# Nanobody swaps against a bacterial acyl-CoA thioester hydrolase

Target, acyl-CoA thioester hydrolase: MGEYRAKVRPEWIDYNGHLSEPYYVLVFGDATTALMDRTGIDPEYRQRNDASLYTVEAHVRYLHEVGPDAELVVSTAVLDVGIKKLRLCHEMRAGGELVATEELLCLHVTAGRTSAFPGEIARRLGRHLAPLPDYAGRAIA

Starting nanobody binder, numbered sequentially: QVQLQESGGGLVQAGGSLRLSCAASGSNLRNALMGWYRQAPGKQREFVAISVLFFANYAGSVKGRFTISRDNAKNTVYLQMNSLEPEDTAVYYCNVYSVGEDYWGQGTQVTVSA

Modelled complex:
């Protein structure tokens, strides 16, 4: 299962005693890197091919406040694997409660140009496919 | 893995200024949190400043006197330290946090004389 775990640090807490917005995004970004590492878009692949995943669109929902000392668990699902596009959804939980989500559209880039995923990487990404959640594709209303 | 190079420490009189630099190289830096911690003799290492995305956060004891900045093209973080006091004397450590892991520099000594 594609999970990433992070412990909230005291420096991440604002004056109101809650996790500040940029650290949700930090933890989500690290969850994306963890997925990349598990699916073959790891540091060696990235260095050898001058490769990256570029996030081209993100939609974050902040559902509940998070207190100090919380352990965050991020589940990552692949919603669609295109030839060179990847649609992801991260769900962040604290104490079992869903506290935030991030839906992403990413492009695979090598040597400064968009490019197809290698077959083995596409297959490994496909192992993480999951149905679209009910909130997928929503815009700010 | 992440390699860190720190510079800029030294001896300065109270009221003076110093600028610390830390250059990071390695993997998994695209989303890294970069910052500064310090440790005075006989005390625990304490948070000084961090830079994440478009934000900076500071320990209360240095707010208004210290400024963190980041050059993402060079993966380098800076700490501008103004109005230095003897209580700022410590070894200053560069920190990189990425994908759940902390990476630390060897530290640079800052000494503020009265």
């Amino acid at each position: 299962m594609g999970e990433y775990r992070a412990k909230v640090r005291p420096e991440w807490i604002d004056y109101n005693g809650h996790l500040s917005e940029p650290y949700y995004v930090l933890v989500f970004g690290d969850a994306t890197t963890a997925l990349m590492d598990r699916t073959g878009i790891d540091p060696e692949y990235r260095q050898r091919n001058d490769a990256s995943l570029y996030t081209v669109e993100a939609h974050v929902r902040y559902l509940h406040e998070v207190g100090p000392d919380a352990e965050l668990v991020v589940s990552t699902a692949v919603l669609d694997v295109g030839i060179k596009k990847l649609r992801l959804c991260h769900e962040m939980r604290a104490g079992g409660e869903l506290v935030a989500t991030e839906e992403l559209l990413c492009l695979h880039v090598t040597a400064g140009r968009t490019s197809a995923f290698p077959g083995e990487i596409a297959r490994r990404l496909g192992r993480h496919l999951a149905p679209l959640p009910d909130y997928a594709g929503r815009a700010i209303a | 893995q992440v390699q860190l190079q720190e510079s800029g420490g030294g001896l300065v009189q109270a009221g003076g200024s110093l600028r610390l630099s830390c250059a990071a190289s390695g993997s998994n830096l695209r989303n890294a949190l970069m910052g500064w911690y310090r440790q005075a003799p006989g005390k625990q290492r304490e948070f000084v400043a961090i830079s994440v995305l478009f934000f900076a956060n500071y320990a209360g004891s240095v707010k208004g006197r210290f400024t963190i900045s980041r050059d993402n093209a060079k993966n380098t973080v800076y700490l501008q330290m103004n109005s230095l006091e003897p209580e700022d004397t410590a070894v200053y450590y560069c920190n990189v946090y990425s994908v759940g892991e902390d990476y630390w520099g060897q530290g640079t000594q800052v000494t503020v004389s009265a």

All structures and effects on binding were computed, not measured.

## Trial 1: arginine 30 to isoleucine, leucine 33 to isoleucine, leucine 53 to methionine

These swaps ranked far below the starting design, and no reliable pose emerged. Leu33 in CDR1 had rested on the target's Trp12 and Leu26, and Leu53 in CDR2 on its Pro22 and Val25, while Arg30 lacked target contacts. Reshaping the leucines may have spoiled a hydrophobic fit.

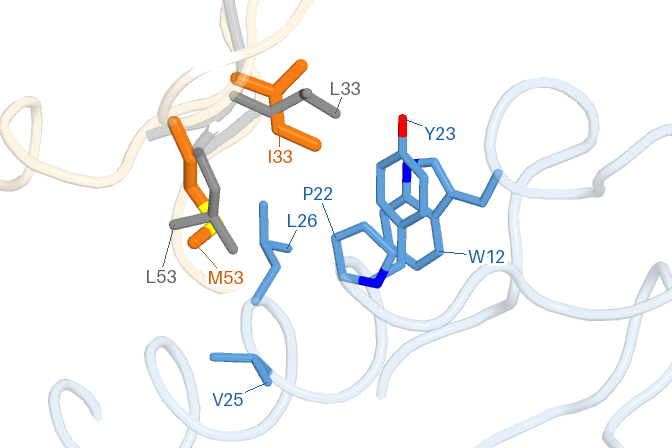
Leucine 33 to isoleucine and leucine 53 to methionine near target Trp12, Pro22, Val25 and Leu26, with old side chains gray, new ones orange and target residues blue. Only one of the repeated predictions is pictured each time, with dashes for its possible hydrogen bonds; the text goes by what most predictions agree on, which may be fewer bonds.

## Trial 2: serine 27 to lysine, serine 98 to asparagine

The pair was predicted to be very harmful. Ser27 in CDR1 had lain against the target's Pro43, and Ser98 in CDR3 had grazed its Asp30. The variant could not be placed confidently, and these modest contacts did not explain the drop.

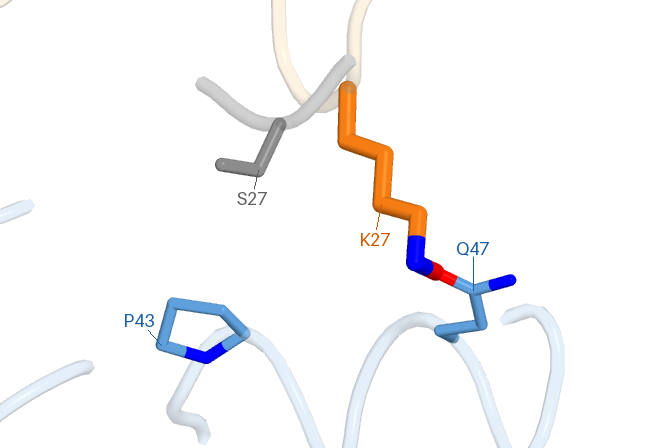
Serine 27 to lysine near target Pro43 and Gln47.

## Trial 3: asparagine 31 to glutamate, serine 98 to aspartate

This variant ranked lower, with an uncertain pose. Asn31 in CDR1 had hydrogen-bonded to the target's Asp30 and Leu26 backbone. Both swaps put negative charge at positions near that aspartate, so repulsion was a plausible cause.

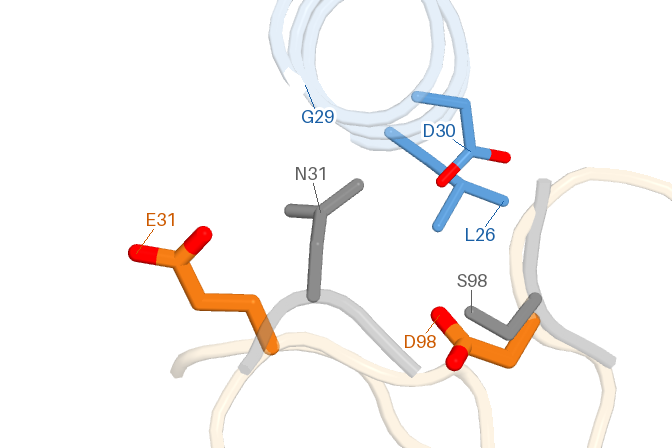
Asparagine 31 to glutamate and serine 98 to aspartate near target Leu26, Gly29 and Asp30.

## Trial 4: asparagine 28 to aspartate, asparagine 31 to lysine, phenylalanine 54 to glycine

Together these were predicted to strengthen binding and became the running best. Position 28 lost its contacts with the target's Thr33 and Arg46, and Lys31 gave up the asparagine's hydrogen bonds, only brushing the target's Leu26 and Thr55. Position 54 made no stable contact either way. The binder's Val99 gained packing on target Asp30, while its Ser27 left target Pro43. The contacts did not readily explain the gain, but suggested that these CDR1 hydrogen bonds were dispensable.

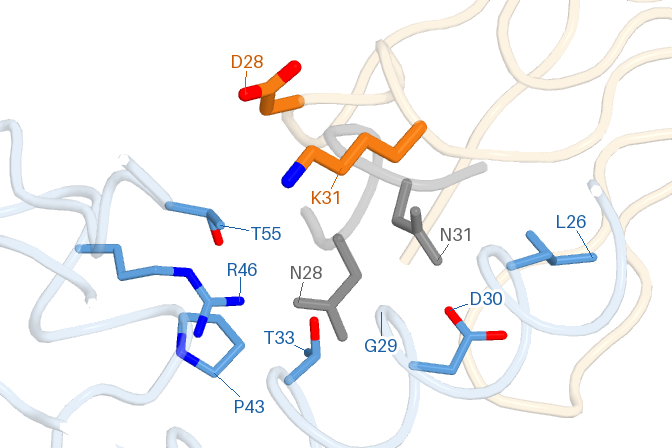
Asparagine 28 to aspartate and asparagine 31 to lysine near target Leu26, Asp30, Thr33, Arg46 and Thr55.

## Trial 5: phenylalanine 55 to histidine, serine 98 to tryptophan

Both swaps were carried forward, as the pair ranked higher. His55 in CDR2 kept a ring against the target's Pro22, and Trp98 lightly touched its Thr33 as well as Asp30. So small a contact change left the cause unclear.

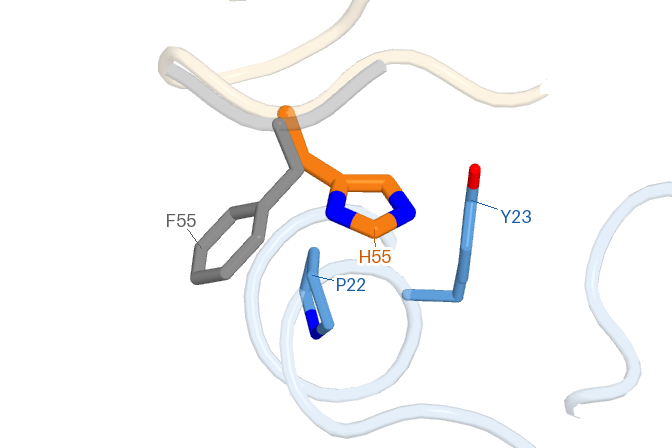
Phenylalanine 55 to histidine near target Pro22 and Tyr23.

## Trial 6: isoleucine 50 to valine, valine 99 to tyrosine, aspartate 102 to phenylalanine

The set was predicted to weaken binding greatly and gave no trustworthy pose. Ile50 in CDR2 had packed against the target's Glu11 and Tyr23, and Val99 in CDR3 against its Thr33. Asp102, also in CDR3, had formed a salt bridge with target Arg9, which phenylalanine cannot make.

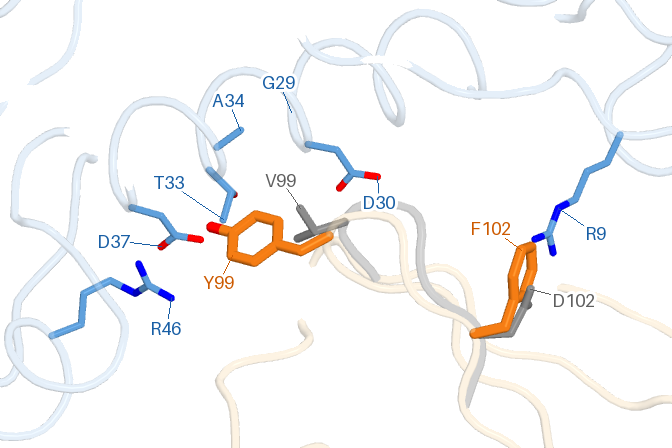
Valine 99 to tyrosine and aspartate 102 to phenylalanine, overlaid on the earlier pose near target Arg9, Asp30 and Thr33.

## Trial 7: valine 52 to tryptophan, histidine 55 to isoleucine, asparagine 57 to histidine

These CDR2 swaps ranked lower. Trp52 traded valine's contact with the target's Tyr23 for Pro22 and Val25, keeping Leu26, while the binder's Leu53 lost target Val25. Ile55 still met target Pro22, and His57 preserved the hydrogen bond to the target's Glu11 backbone. The bulky tryptophan may have displaced its neighbour, and new framework hydrogen bonds to target Arg9 evidently did not compensate.

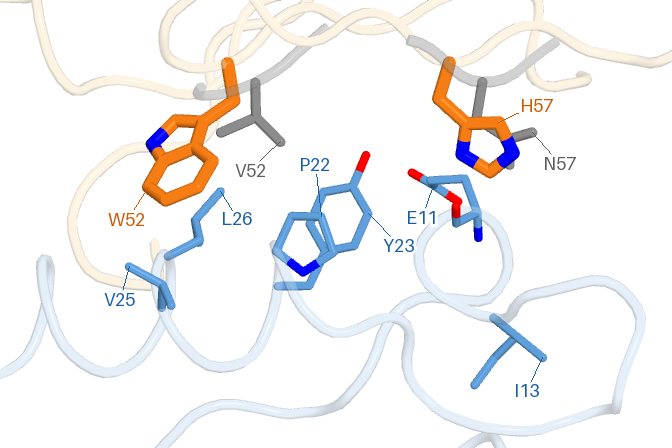
Valine 52 to tryptophan and asparagine 57 to histidine near target Glu11, Pro22, Tyr23, Val25 and Leu26.

## Trial 8: isoleucine 50 to valine, asparagine 57 to histidine, tyrosine 97 to arginine

The variant ranked far lower, its placement unresolved. Tyr97 in CDR3 had packed against the target's Arg9, Trp12 and Leu26. Arginine there may have sacrificed aromatic packing and repelled Arg9, although the CDR2 swaps could have contributed.

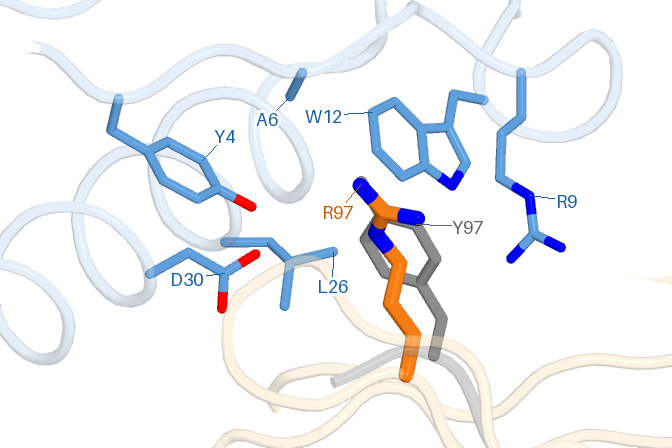
Tyrosine 97 to arginine near target Arg9, Trp12, Leu26 and Asp30.

## Trial 9: isoleucine 50 to tyrosine, histidine 55 to phenylalanine, aspartate 102 to tyrosine

This combination was predicted to be very harmful, and no dependable pose was found. Phe55 had been tolerated against the target's Pro22 earlier. Likelier causes were Tyr50 crowding the target's Glu11 and Tyr23, or Tyr102 removing the charge partner of its Arg9.

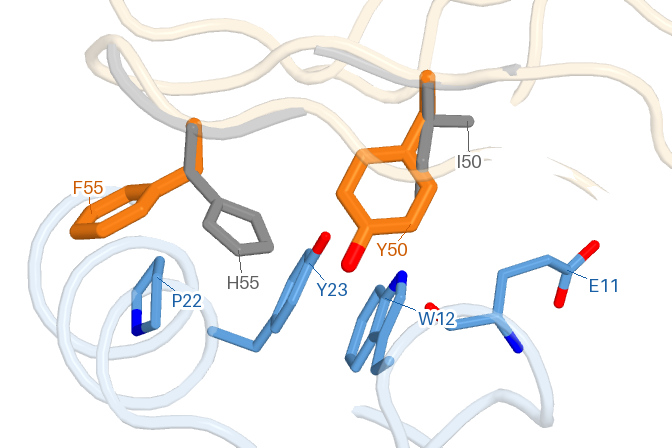
Isoleucine 50 to tyrosine and histidine 55 to phenylalanine, overlaid on the earlier pose near target Glu11, Pro22 and Tyr23.

## Trial 10: leucine 33 to tryptophan, tyrosine 97 to glycine

The pair ranked much lower and lacked a reliable pose. Both original side chains had covered the target's Trp12 and Leu26. Enlarging one while removing the other probably disrupted their shared fit.

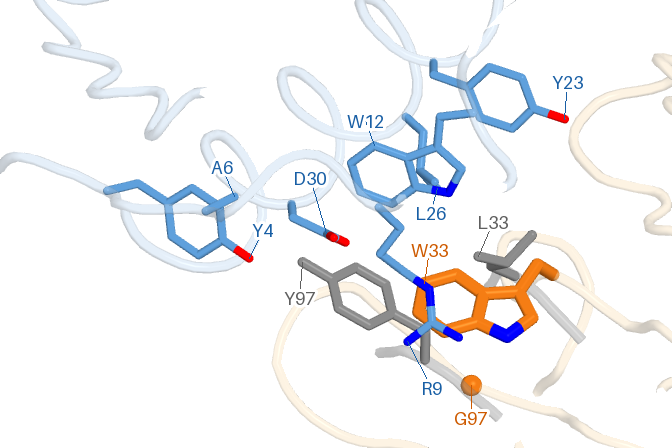
Leucine 33 to tryptophan and tyrosine 97 to glycine near target Arg9, Trp12 and Leu26.

## Trial 11: tyrosine 97 to arginine, valine 99 to isoleucine

These swaps were predicted to weaken binding sharply. Arg97 kept the target's Trp12, hydrogen-bonded to its Tyr4 and formed a salt bridge with its Asp30, but lost Leu26 and sat near the like-charged Arg9. Ile99 still packed on target Thr33, yet the backbone hydrogen bonds from binder positions 99 and 100 to target Asp30 and Tyr4 disappeared. The new polar contacts apparently could not offset these costs.

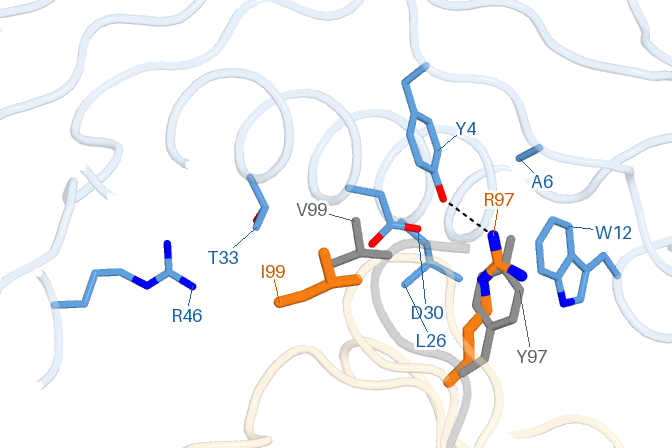
Tyrosine 97 to arginine and valine 99 to isoleucine near target Tyr4, Trp12, Leu26, Asp30 and Thr33.

## Trial 12: tyrosine 97 to methionine, tryptophan 98 to aspartate

The result ranked far below the running best, with its pose in doubt. Flexible methionine may have covered the target's Arg9, Trp12 and Leu26 less well than a flat ring, and Asp98 may have repelled the target's Asp30.

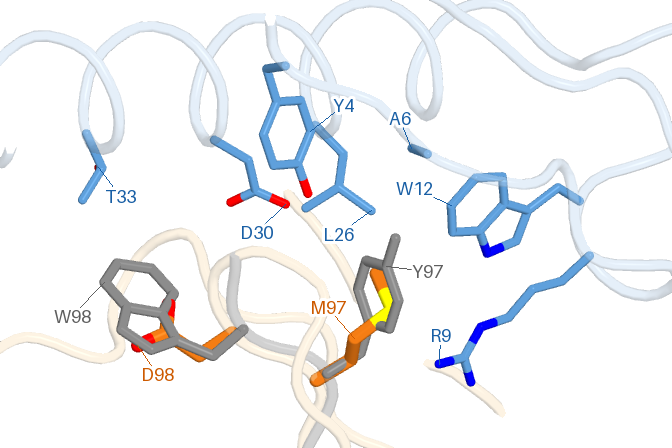
Tyrosine 97 to methionine and tryptophan 98 to aspartate near target Arg9, Trp12, Leu26 and Asp30.

## Trial 13: arginine 30 to serine, leucine 53 to phenylalanine

Predicted to be helpful, this pair became the running best. Position 30 had no lasting target contact before or after. Leu53 had packed only on the target's Val25, whereas Phe53 also reached Leu26, which the binder's Val52 released. The broader ring plausibly suited this hydrophobic helix surface, though neither swap was tried alone.

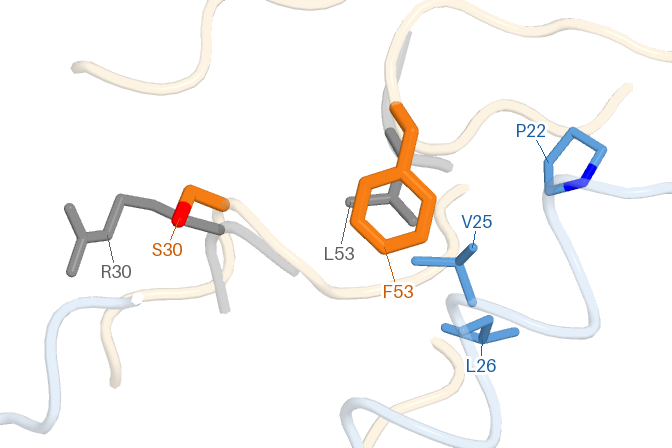
Arginine 30 to serine and leucine 53 to phenylalanine, shown with target Pro22, Val25 and Leu26.

## Trial 14: isoleucine 50 to threonine, tyrosine 97 to alanine, glycine 100 to arginine

The trio ranked far lower and could not be positioned reliably. Thr50 offered less nonpolar surface to the target's Tyr23, and Ala97 removed the ring from its Trp12 and Leu26. Replacing flexible Gly100 may also have strained the CDR3 backbone where it hydrogen-bonded to target Tyr4.

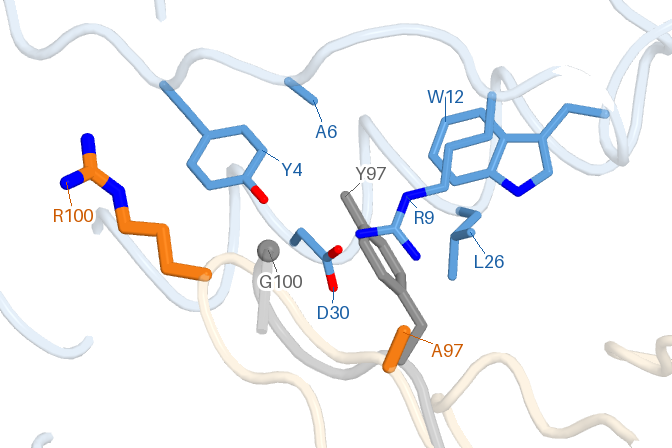
Tyrosine 97 to alanine and glycine 100 to arginine, overlaid on the earlier pose near target Tyr4, Arg9, Trp12 and Leu26.

## Trial 15: leucine 33 to alanine, phenylalanine 53 to methionine

Binding was predicted to weaken. Leu33 had packed on the target's Trp12, Tyr23 and Leu26, but Ala33 merely grazed Leu26. Met53 retained target Val25 and Leu26, and the binder's Val52 gained contacts, so the space left at position 33 seemed the likelier cause.

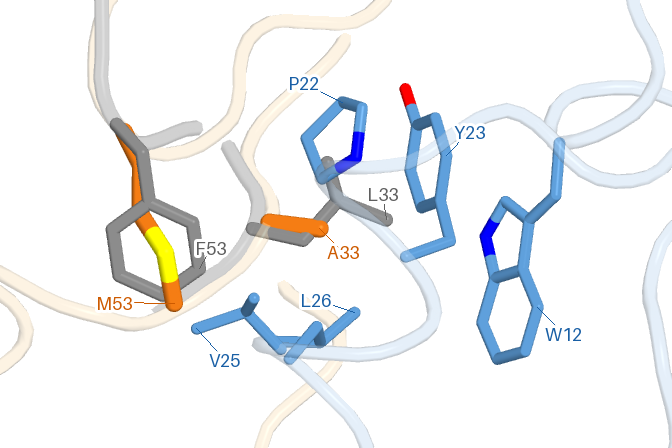
Leucine 33 to alanine and phenylalanine 53 to methionine near target Trp12, Tyr23, Val25 and Leu26.

## Trial 16: leucine 33 to tyrosine, isoleucine 50 to lysine, valine 99 to asparagine

These swaps were predicted to be highly harmful, leaving no credible pose. Each put a polar or charged group where an aliphatic side chain had packed. That probably suited neither the target's Trp12, Tyr23 and Leu26 patch nor the close contact at its Thr33.

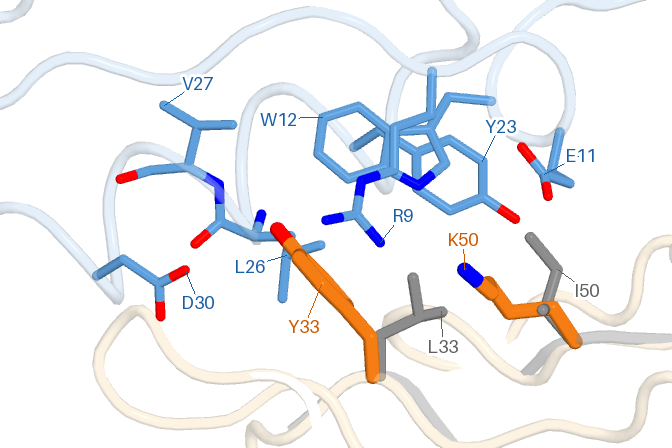
Leucine 33 to tyrosine and isoleucine 50 to lysine, overlaid on the earlier pose near target Glu11, Trp12, Tyr23 and Leu26.

## Trial 17: histidine 55 to methionine, asparagine 57 to arginine

This pair ranked much lower. Met55 stayed on the target's Pro22, and Arg57 hydrogen-bonded to the backbone of its Ile13 as well as Glu11. Elsewhere, the binder's Leu33 lost target Tyr23 and its Val99 stopped packing on target Asp30. A shifted fit was possible, but the contacts hardly explained so large a drop.

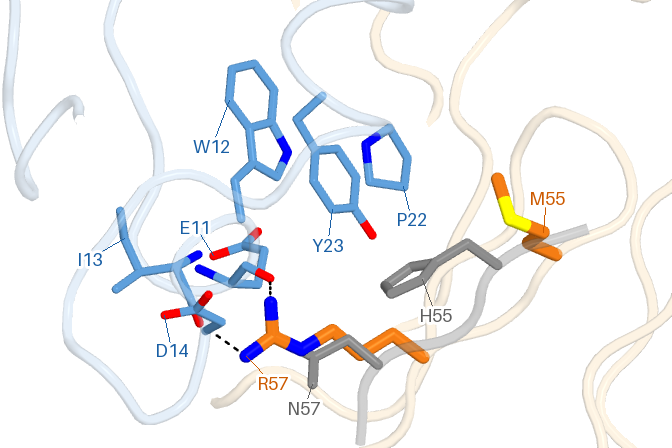
Histidine 55 to methionine and asparagine 57 to arginine near target Glu11, Ile13 and Pro22.

## The overall best design

The best design combined the swaps from trials 4, 5 and 13. It ranked far above the start, with a confidently predicted interface.

Final sequence: QVQLQESGGGLVQAGGSLRLSCAASGSDLSKALMGWYRQAPGKQREFVAISVFGHANYAGSVKGRFTISRDNAKNTVYLQMNSLEPEDTAVYYCNVYWVGEDYWGQGTQVTVSA

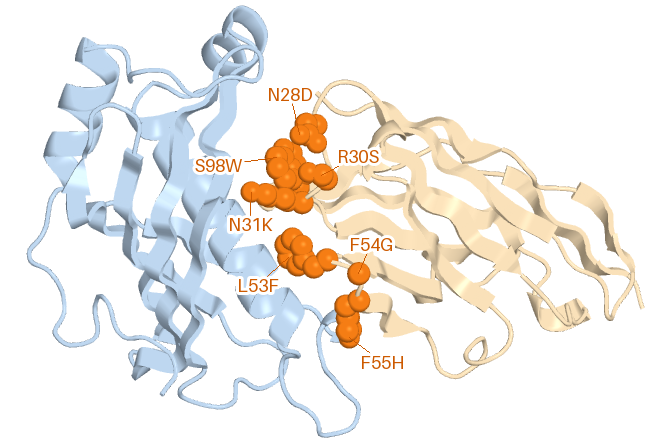
The final complex, with the target pale blue, the binder pale orange and changed side chains as orange spheres.

## What this target wants from a binder

The predictions favored close hydrophobic packing over the target's Trp12, Tyr23, Val25 and Leu26. The binder supplied it through medium-sized aliphatic Leu33 and Ile50, small Val52, and aromatic Phe53 and Tyr97, with the ring of His55 on target Pro22. Every variant that altered position 33, 50 or 97 ranked lower, though swaps always came in groups, so individual effects remained inferences.

Around that patch, the favored design paired acidic Asp102 with target Arg9. Compact Val99 and Gly100 made backbone hydrogen bonds to target Asp30 and Tyr4, while Asn57 and framework Tyr37 and Phe47 engaged target Glu11.

The predictions argued against resizing the central side chains, putting charge at binder position 50 or 97, removing the acid at 102, or adding acids near target Asp30. Extra hydrogen bonds did not rescue variants that lost packing.